Sequence edits in a minibinder modelled against the kinase RsbW

The starting design is a 68-residue minibinder that lays two helices and their connecting loop against the serine-protein kinase RsbW from Pseudomonadota. All structures and outcomes here come from computation, and no affinity has been measured.

Target sequence: MELTEFKGETPLLVISNEASEIPRMSRWLDAALRQHQVSKAQRFKFDLCANEAVTNIIFYAFPDKGERQILLELGVGEDEISLLIEDDGVPFNPVEAPEHKKPSSLDDAPIGGLGIDLIRHYMDRCEYERSNNKNRLKLTSLKSNQAREKV

Starting binder sequence: NEKEKEMEKHLKKYFRTLVIAKKDYYPGLKDATPKSILKFVNKYMKNNLPEYKDTIDKIYEIIKKELQ

Co-folded model of the target and the binder:
Amino acid sequence: MELTEFKGETPLLVISNEASEIPRMSRWLDAALRQHQVSKAQRFKFDLCANEAVTNIIFYAFPDKGERQILLELGVGEDEISLLIEDDGVPFNPVEAPEHKKPSSLDDAPIGGLGIDLIRHYMDRCEYERSNNKNRLKLTSLKSNQAREKV
Amino acid sequence: NEKEKEMEKHLKKYFRTLVIAKKDYYPGLKDATPKSILKFVNKYMKNNLPEYKDTIDKIYEIIKKELQ
């Protein structure tokens, strides 16, 4: 992706594979989304889904806890907003996780770090690719589907 | 130490975000009271971020008191 150079938060961030890096990711993402005039409702979705996705990557993609990196790239187009999340961990495809039937009670609700149910709920597309020894997860929300009262 | 303060601030915001999201995702559950959802989010976050269990418990108690 080629962007016009400007001063401010860039659409790209690299963090280490540590939970202590998540606040920096969240600050970067909020600043980048605001810089591109992204609505409050969309910022909620991306904040939630980025946190869920990156927490899953840290939990599942790095069993050996080696020093690894997670790359985030934001794309804001006319009709859609996307977040690409790339890691160099072991193969981990959260999109393949089976859909859980919604439970009849909280006691039946899964506790495990699935996150994908929330991501599928809030995002219009969730796509995974494994190539060049990297996991790539792309989360997309369509601007035309934004409903102010639904947040 | 500055990183710890920043993480606590983040986790508090994330806890509140998850409370909203879990209420939205589970709208028809009869046992989903405000207090039971806070308990669920507390367990959920501690499972995913076990090194922050004490901080998450502290946040849970703060938010629970605000419900009063």

The binder's first helix runs from target P23 and R27, past F44, L48 and N51, to H121 and Y122. Its loop lies against the target loop around L106, and its second helix meets target I111, E52 and T55. Each design below is built on, and compared with, the current lead, initially the starting design. Edits always refer to the binder.

Design 1 carries H10Q, Y14L, P27K and A32G, and predicted binding is greatly reduced. In the first helix, binder H10 packs on target I22 and P23 and hydrogen-bonds to N51, whereas glutamine keeps only P23. Leucine at 14 still meets target N51 but cannot repeat the tyrosine's hydrogen bond to E52. The two loop positions make little or no contact. Lost packing on I22 may contribute, though no edit is isolated.

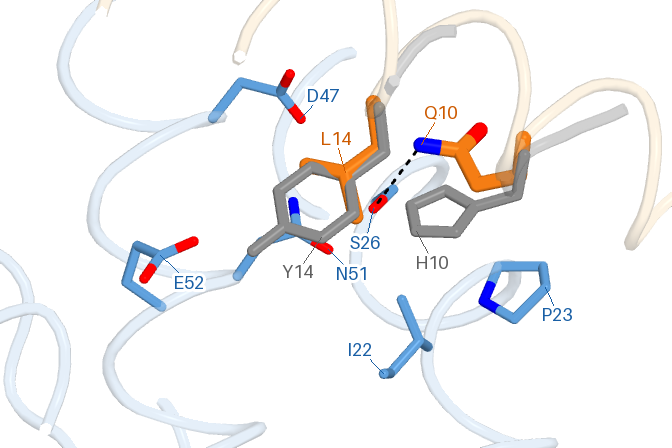
H10Q and Y14L near target I22, P23, N51 and E52, with old side chains gray, new ones orange and target residues blue. Here and below, any dashes link polar atoms that lie close in one sampled model; the discussion ignores those that don't recur across predictions.

Design 2 combines S36G and N48S in the second helix, and it ranks higher. Position 36 only grazes target L106 before and after, and serine at 48 gives up most of the asparagine's packing on target T55. Elsewhere, binder Y14 gains packing on target E52, and binder D31 on L106. These modest shifts do not clearly explain the gain. Both edits are carried forward in the new lead.

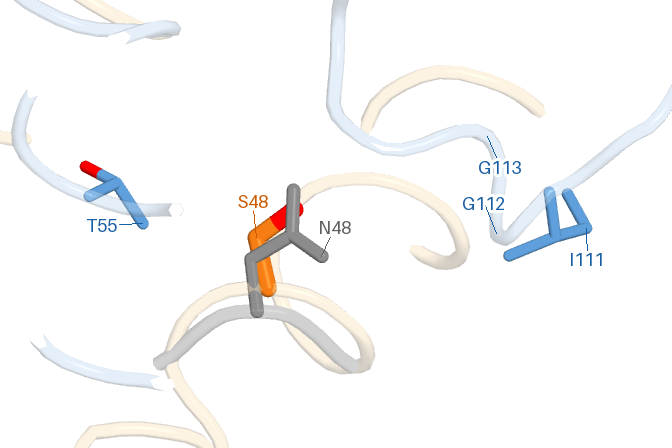
N48S beside target T55, I111 and G112.

With Y14L, K22L, D31G and N47H, design 3 comes out ahead in the prediction. Leucine at 22 packs on target L114, where lysine met L118, putting a fully nonpolar side chain on a hydrophobic patch. Glycine at 31 gives up hydrogen bonds to the backbone of target L106 and D107, but also removes a negative charge near D107. Binder L14 keeps only target N51, and H47 stays on I111. Binder L18 gains packing on target L48, and the backbone of binder A21 bonds to Y122. Better hydrophobic matching and less repulsion are plausible causes. This becomes the current lead, with all four edits kept.

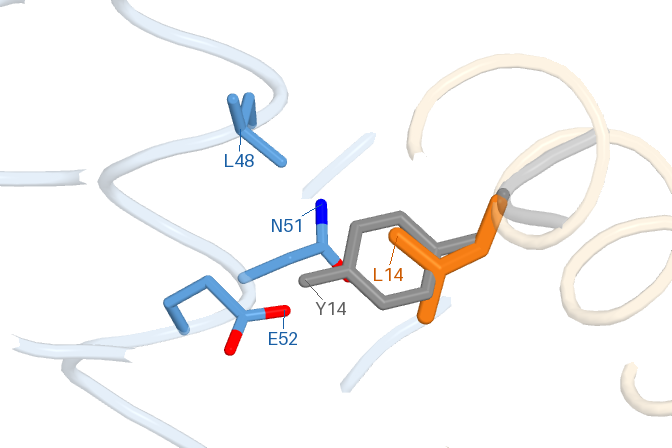
Y14L beside target L48, N51 and E52.

Design 4 introduces L22F and D24N in the first helix, and predicted binding is essentially unchanged. Phenylalanine reaches target L118 as well as L114, while asparagine keeps the aspartate's hydrogen bond to target Y122 and loses the one to H121. The changes may be minor or may offset each other, and the lead stands.

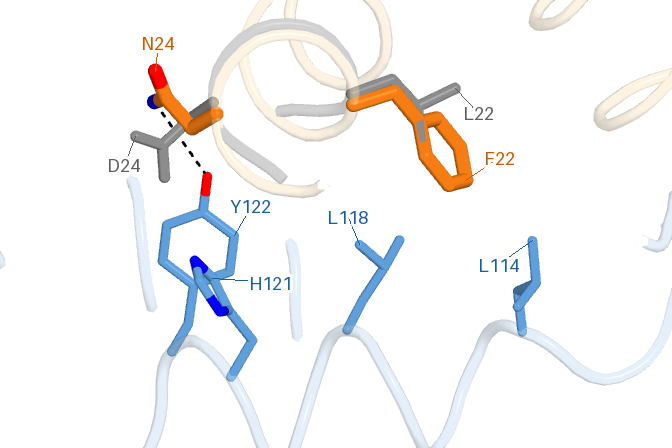
L22F and D24N with target L114, L118, H121 and Y122.

In design 5, which carries L29F, G31S, F40D and L49F, the modelled interface deteriorates. Binder L29 lies along target P103, S104, S105 and L106, but phenylalanine meets only S105 and L106, and serine at 31 makes no steady contact. Binder F40 covers target L106, A109, I111 and L114, of which aspartate retains just L106. A charge probably suits this nonpolar cluster poorly. Phenylalanine at 49 adds target I22 to its T55 contact, but the set as a whole is dropped.

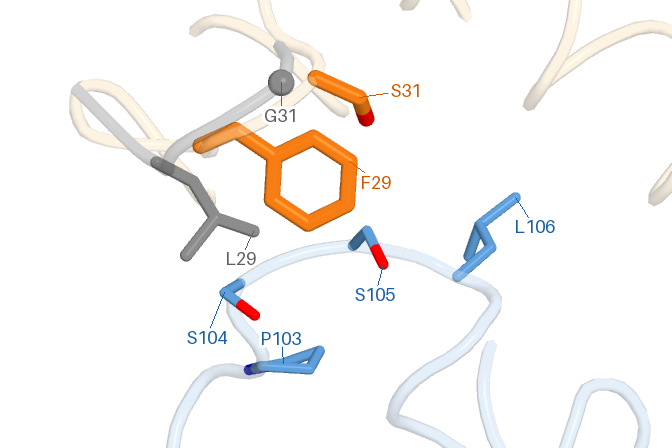
L29F and G31S along target P103 to L106.

Design 6, with L29I, G31A, A32E and S48V, ranks lower. Isoleucine at 29 holds only target L106, and alanine at 31 has no lasting contact. Glutamate at 32 gains packing on target S105 and L106 and a bond to the L106 backbone, and valine at 48 packs on T55. However, binder K30 loses its packing on target S105 and its backbone hydrogen bond with L106. A poorer fit between the two loops may outweigh the additions.

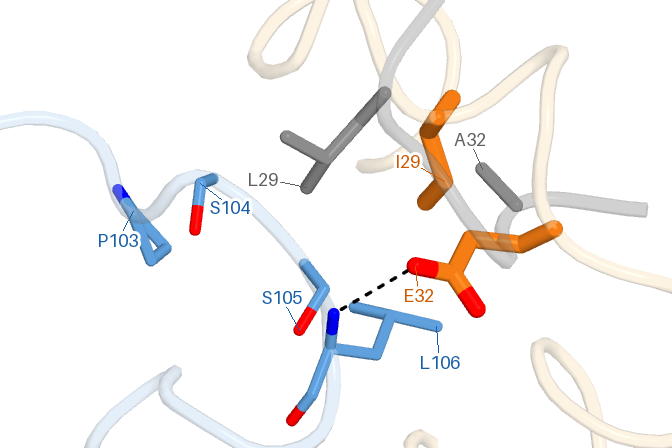
L29I and A32E along target P103 to L106.

H10T and P50F, in design 7, leave the ranking about where it was. Threonine preserves the histidine's packing on target I22 and P23 without its hydrogen bond to N51. Position 50, in the loop after the second helix, loses contact with target F59. Both lost contacts appear dispensable here. The contrast with glutamine in design 1 suggests that reaching I22 matters more than bonding to N51.

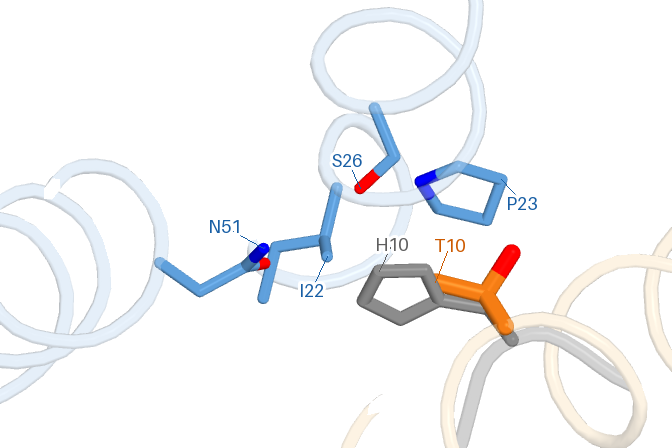
H10T with target I22, P23 and N51.

Design 8 pairs L18I with E51R and comes out level with the lead. Isoleucine, branched closer to the backbone, only brushes target L48, on which leucine packs. Binder position 51 stays peripheral, grazing target F59 instead of A19, which may be why reversing its charge is tolerated. New packing of binder L22 on target L118, and of binder L49 on F59, may offset the looser fit at 18.

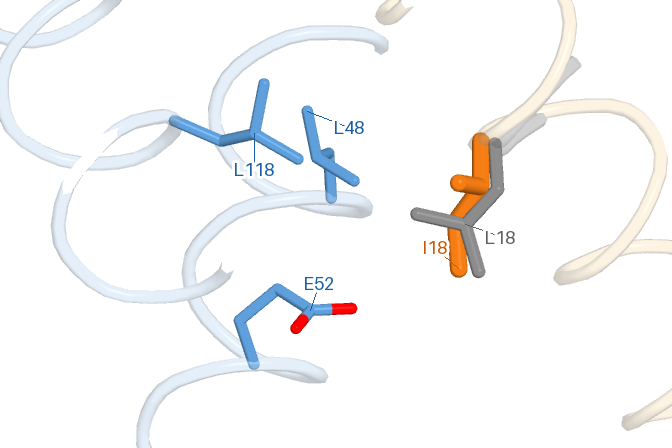
L18I near target L48, E52 and L118.

Design 9 makes the edits L14Y and A32G, with no clear change in predicted binding. The restored tyrosine packs on target L48, N51 and E52 and hydrogen-bonds to E52 and the L48 backbone, while binder L18 loses its packing on L48. Position 32 remains marginal. Extra contacts at 14 thus bring no evident benefit, and the result argues against Y14L or A32G as the main cause of the drop in design 1.

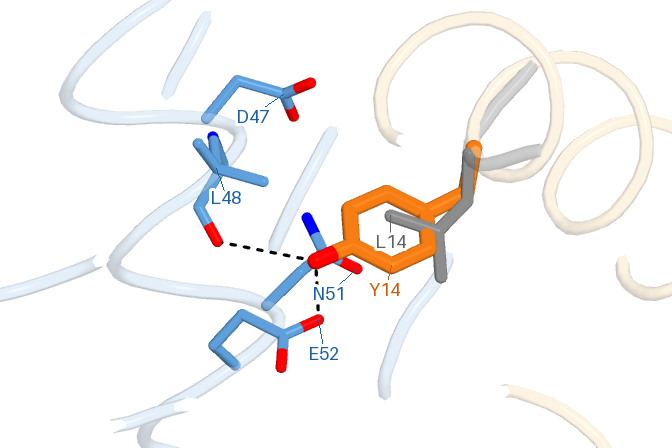
L14Y with target L48, N51 and E52.

For design 10, carrying E6D, P27G, K30P and K35E, the modelled interface is about as good as the lead's. The shorter aspartate at 6 keeps both the salt bridge to target R27 and the packing on P23. Proline at 30 preserves packing on target S105 and the backbone bond with L106, presumably through its carbonyl, since proline has no amide hydrogen. Binder positions 27 and 35 have no steady target contact either way.

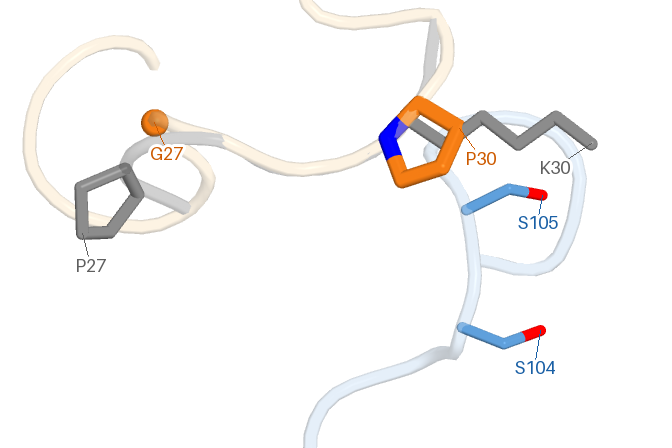
K30P and P27G near target S104 and S105.

Design 11 brings together T17L, A21D, L22H and E51I, and it ranks far lower. The prediction cannot place it reliably, so its contacts are unknown. In the lead, binder T17 rests on target F44 and L48, binder A21 on Y122, and binder L22 on L114, while position 51 is peripheral. Added bulk at 17, a charge at 21 and polarity at 22 could each disturb this largely hydrophobic face.

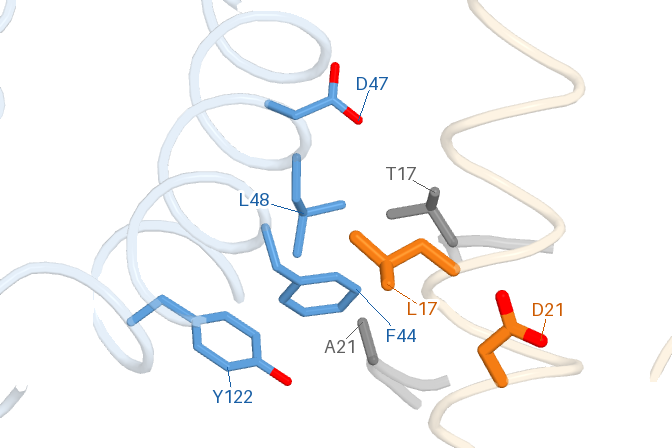
T17L and A21D laid onto the earlier design's pose, with target F44, D47, L48 and Y122.

Predicted binding is reduced in design 12, which carries L18T, L29F, G31A and K43Y. Threonine at 18 scarcely reaches target L48, phenylalanine at 29 retains only L106, and alanine at 31 makes no stable contact. Tyrosine at 43 packs on target I111, as lysine does. As in designs 5 and 6, position 29 loses target P103 and S104, and binder K30 loses S105. Leucine may fit this loop best, but G31 changes in all three designs too, so the effects cannot be separated.

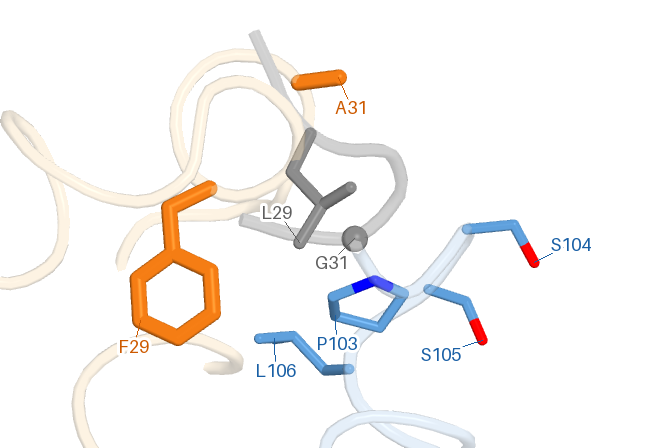
L29F and G31A along target P103 to L106.

Design 13, with H10N and Y25R, falls far behind in the prediction. Binder Y25, at the end of the first helix, packs on target L114, D117, L118 and H121. Arginine keeps L118 and H121 and forms a salt bridge with D117, but loses L114. Asparagine at 10 keeps target P23 while losing I22 and the N51 bond, as glutamine does. Either edit could be responsible, and the new salt bridge does not rescue the pair.

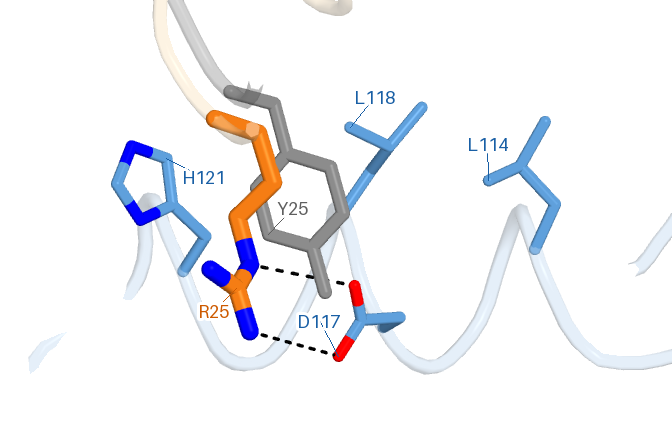
Y25R with target L114, D117, L118 and H121.

Y25P and L49I make up design 14, and the modelled interface deteriorates sharply. Proline touches only target H121, leaving the rest of the tyrosine's patch, and may also distort the end of the helix. Nearby, binder D24 loses its hydrogen bond to target H121, and binder Y26 its packing on A109. Isoleucine at 49 trades target T55 for F59. The disruption around 25 seems the likelier cause.

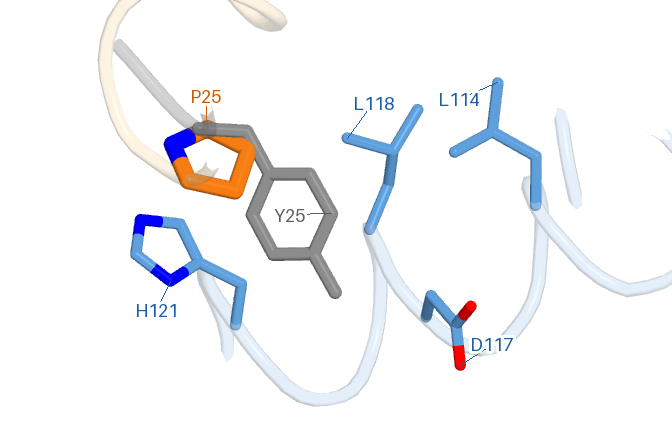
Y25P with target L114, D117, L118 and H121.

Design 15 carries Y25E and K43L, and it ranks much lower. No dependable binding pose emerges. Judging from the lead, glutamate would put a negative charge beside target D117 and remove the ring that covers L114 and L118. Leucine at 43 would face target I111, a chemically reasonable partner, so suspicion again falls mainly on position 25.

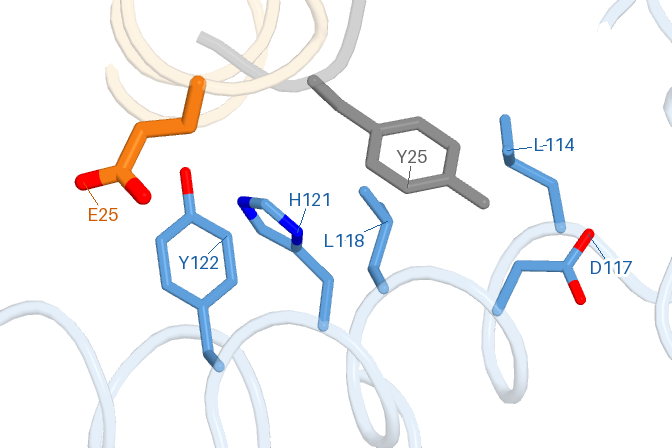
Y25E laid onto the earlier design's pose, with target L114, D117, L118, H121 and Y122.

With A21K and Y26A, design 16 shows a large reduction in predicted binding. Lysine keeps the alanine's packing and backbone bond with target Y122 and adds F44 and L48, though it brings a charge to a nonpolar surface. Binder Y26, in the loop, packs on target P103, L106 and A109, and alanine loses all of this. Binder L22 also leaves target L114, and binder D24 loses its bond to H121. Removing the ring is a likely cost, but the lysine may share the blame.

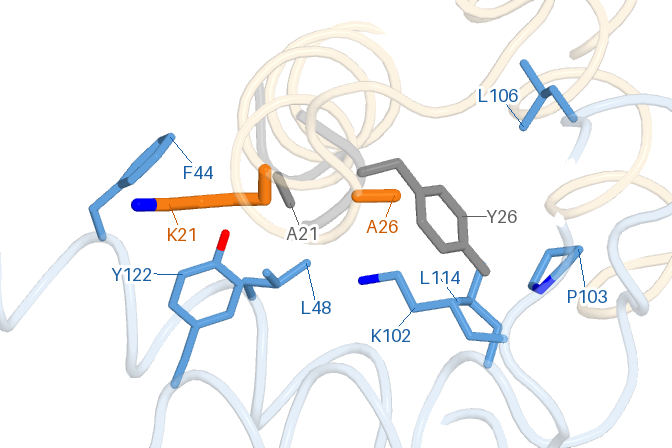
A21K and Y26A with target F44, L48, P103, L106 and Y122.

Design 17 combines A32S and H47N, and its rank is effectively unchanged. Serine at 32 skims target L106 as alanine does, and asparagine at 47 packs on target I111 as histidine does. Together with design 9, this suggests that the gain in design 3 owes more to K22L or D31G than to the other two edits, although neither is tested alone.

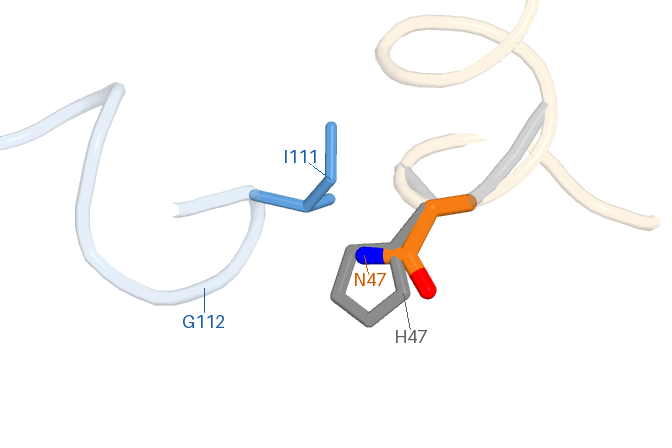
H47N beside target I111 and G112.

The best design overall is design 3, which carries Y14L, K22L, D31G, S36G, N47H and N48S relative to the start. It ranks higher than the starting design, and its interface is predicted with confidence.

Final binder sequence: NEKEKEMEKHLKKLFRTLVIALKDYYPGLKGATPKGILKFVNKYMKHSLPEYKDTIDKIYEIIKKELQ

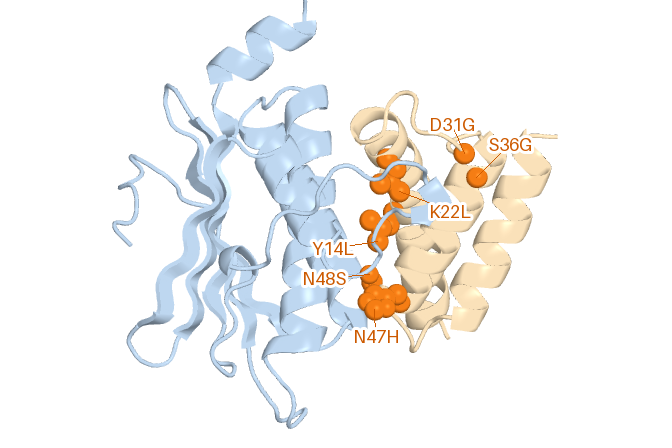
The whole final complex, with the target pale blue, the binder pale orange and side chains that differ from the start as orange spheres.

Because every design combines edits, the preferences of individual positions remain inferences. The predictions favor a hydrophobic and aromatic core: binder Y25 over target L114, L118 and H121; binder Y26 and F40 around target L106 and A109; and binder L29 along target P103 to L106. They also favor leucine or phenylalanine at binder 22 against target L114, small uncharged residues at binder 17 and 21 facing target F44, L48 and Y122, and glycine at binder 31. At binder 10, histidine or threonine reaches target I22. An acid at binder 6 pairs with target R27, and binder Y44 bonds to E52, though neither interaction is tested by removal.

Binder positions 14, 32 and 47 tolerate some variation. The predictions disfavor designs that put charges at binder 21, 25 or 40, remove the rings at 25 or 26, or replace L29 and G31 together. On this target, added polar contacts do not appear to make up for lost hydrophobic packing.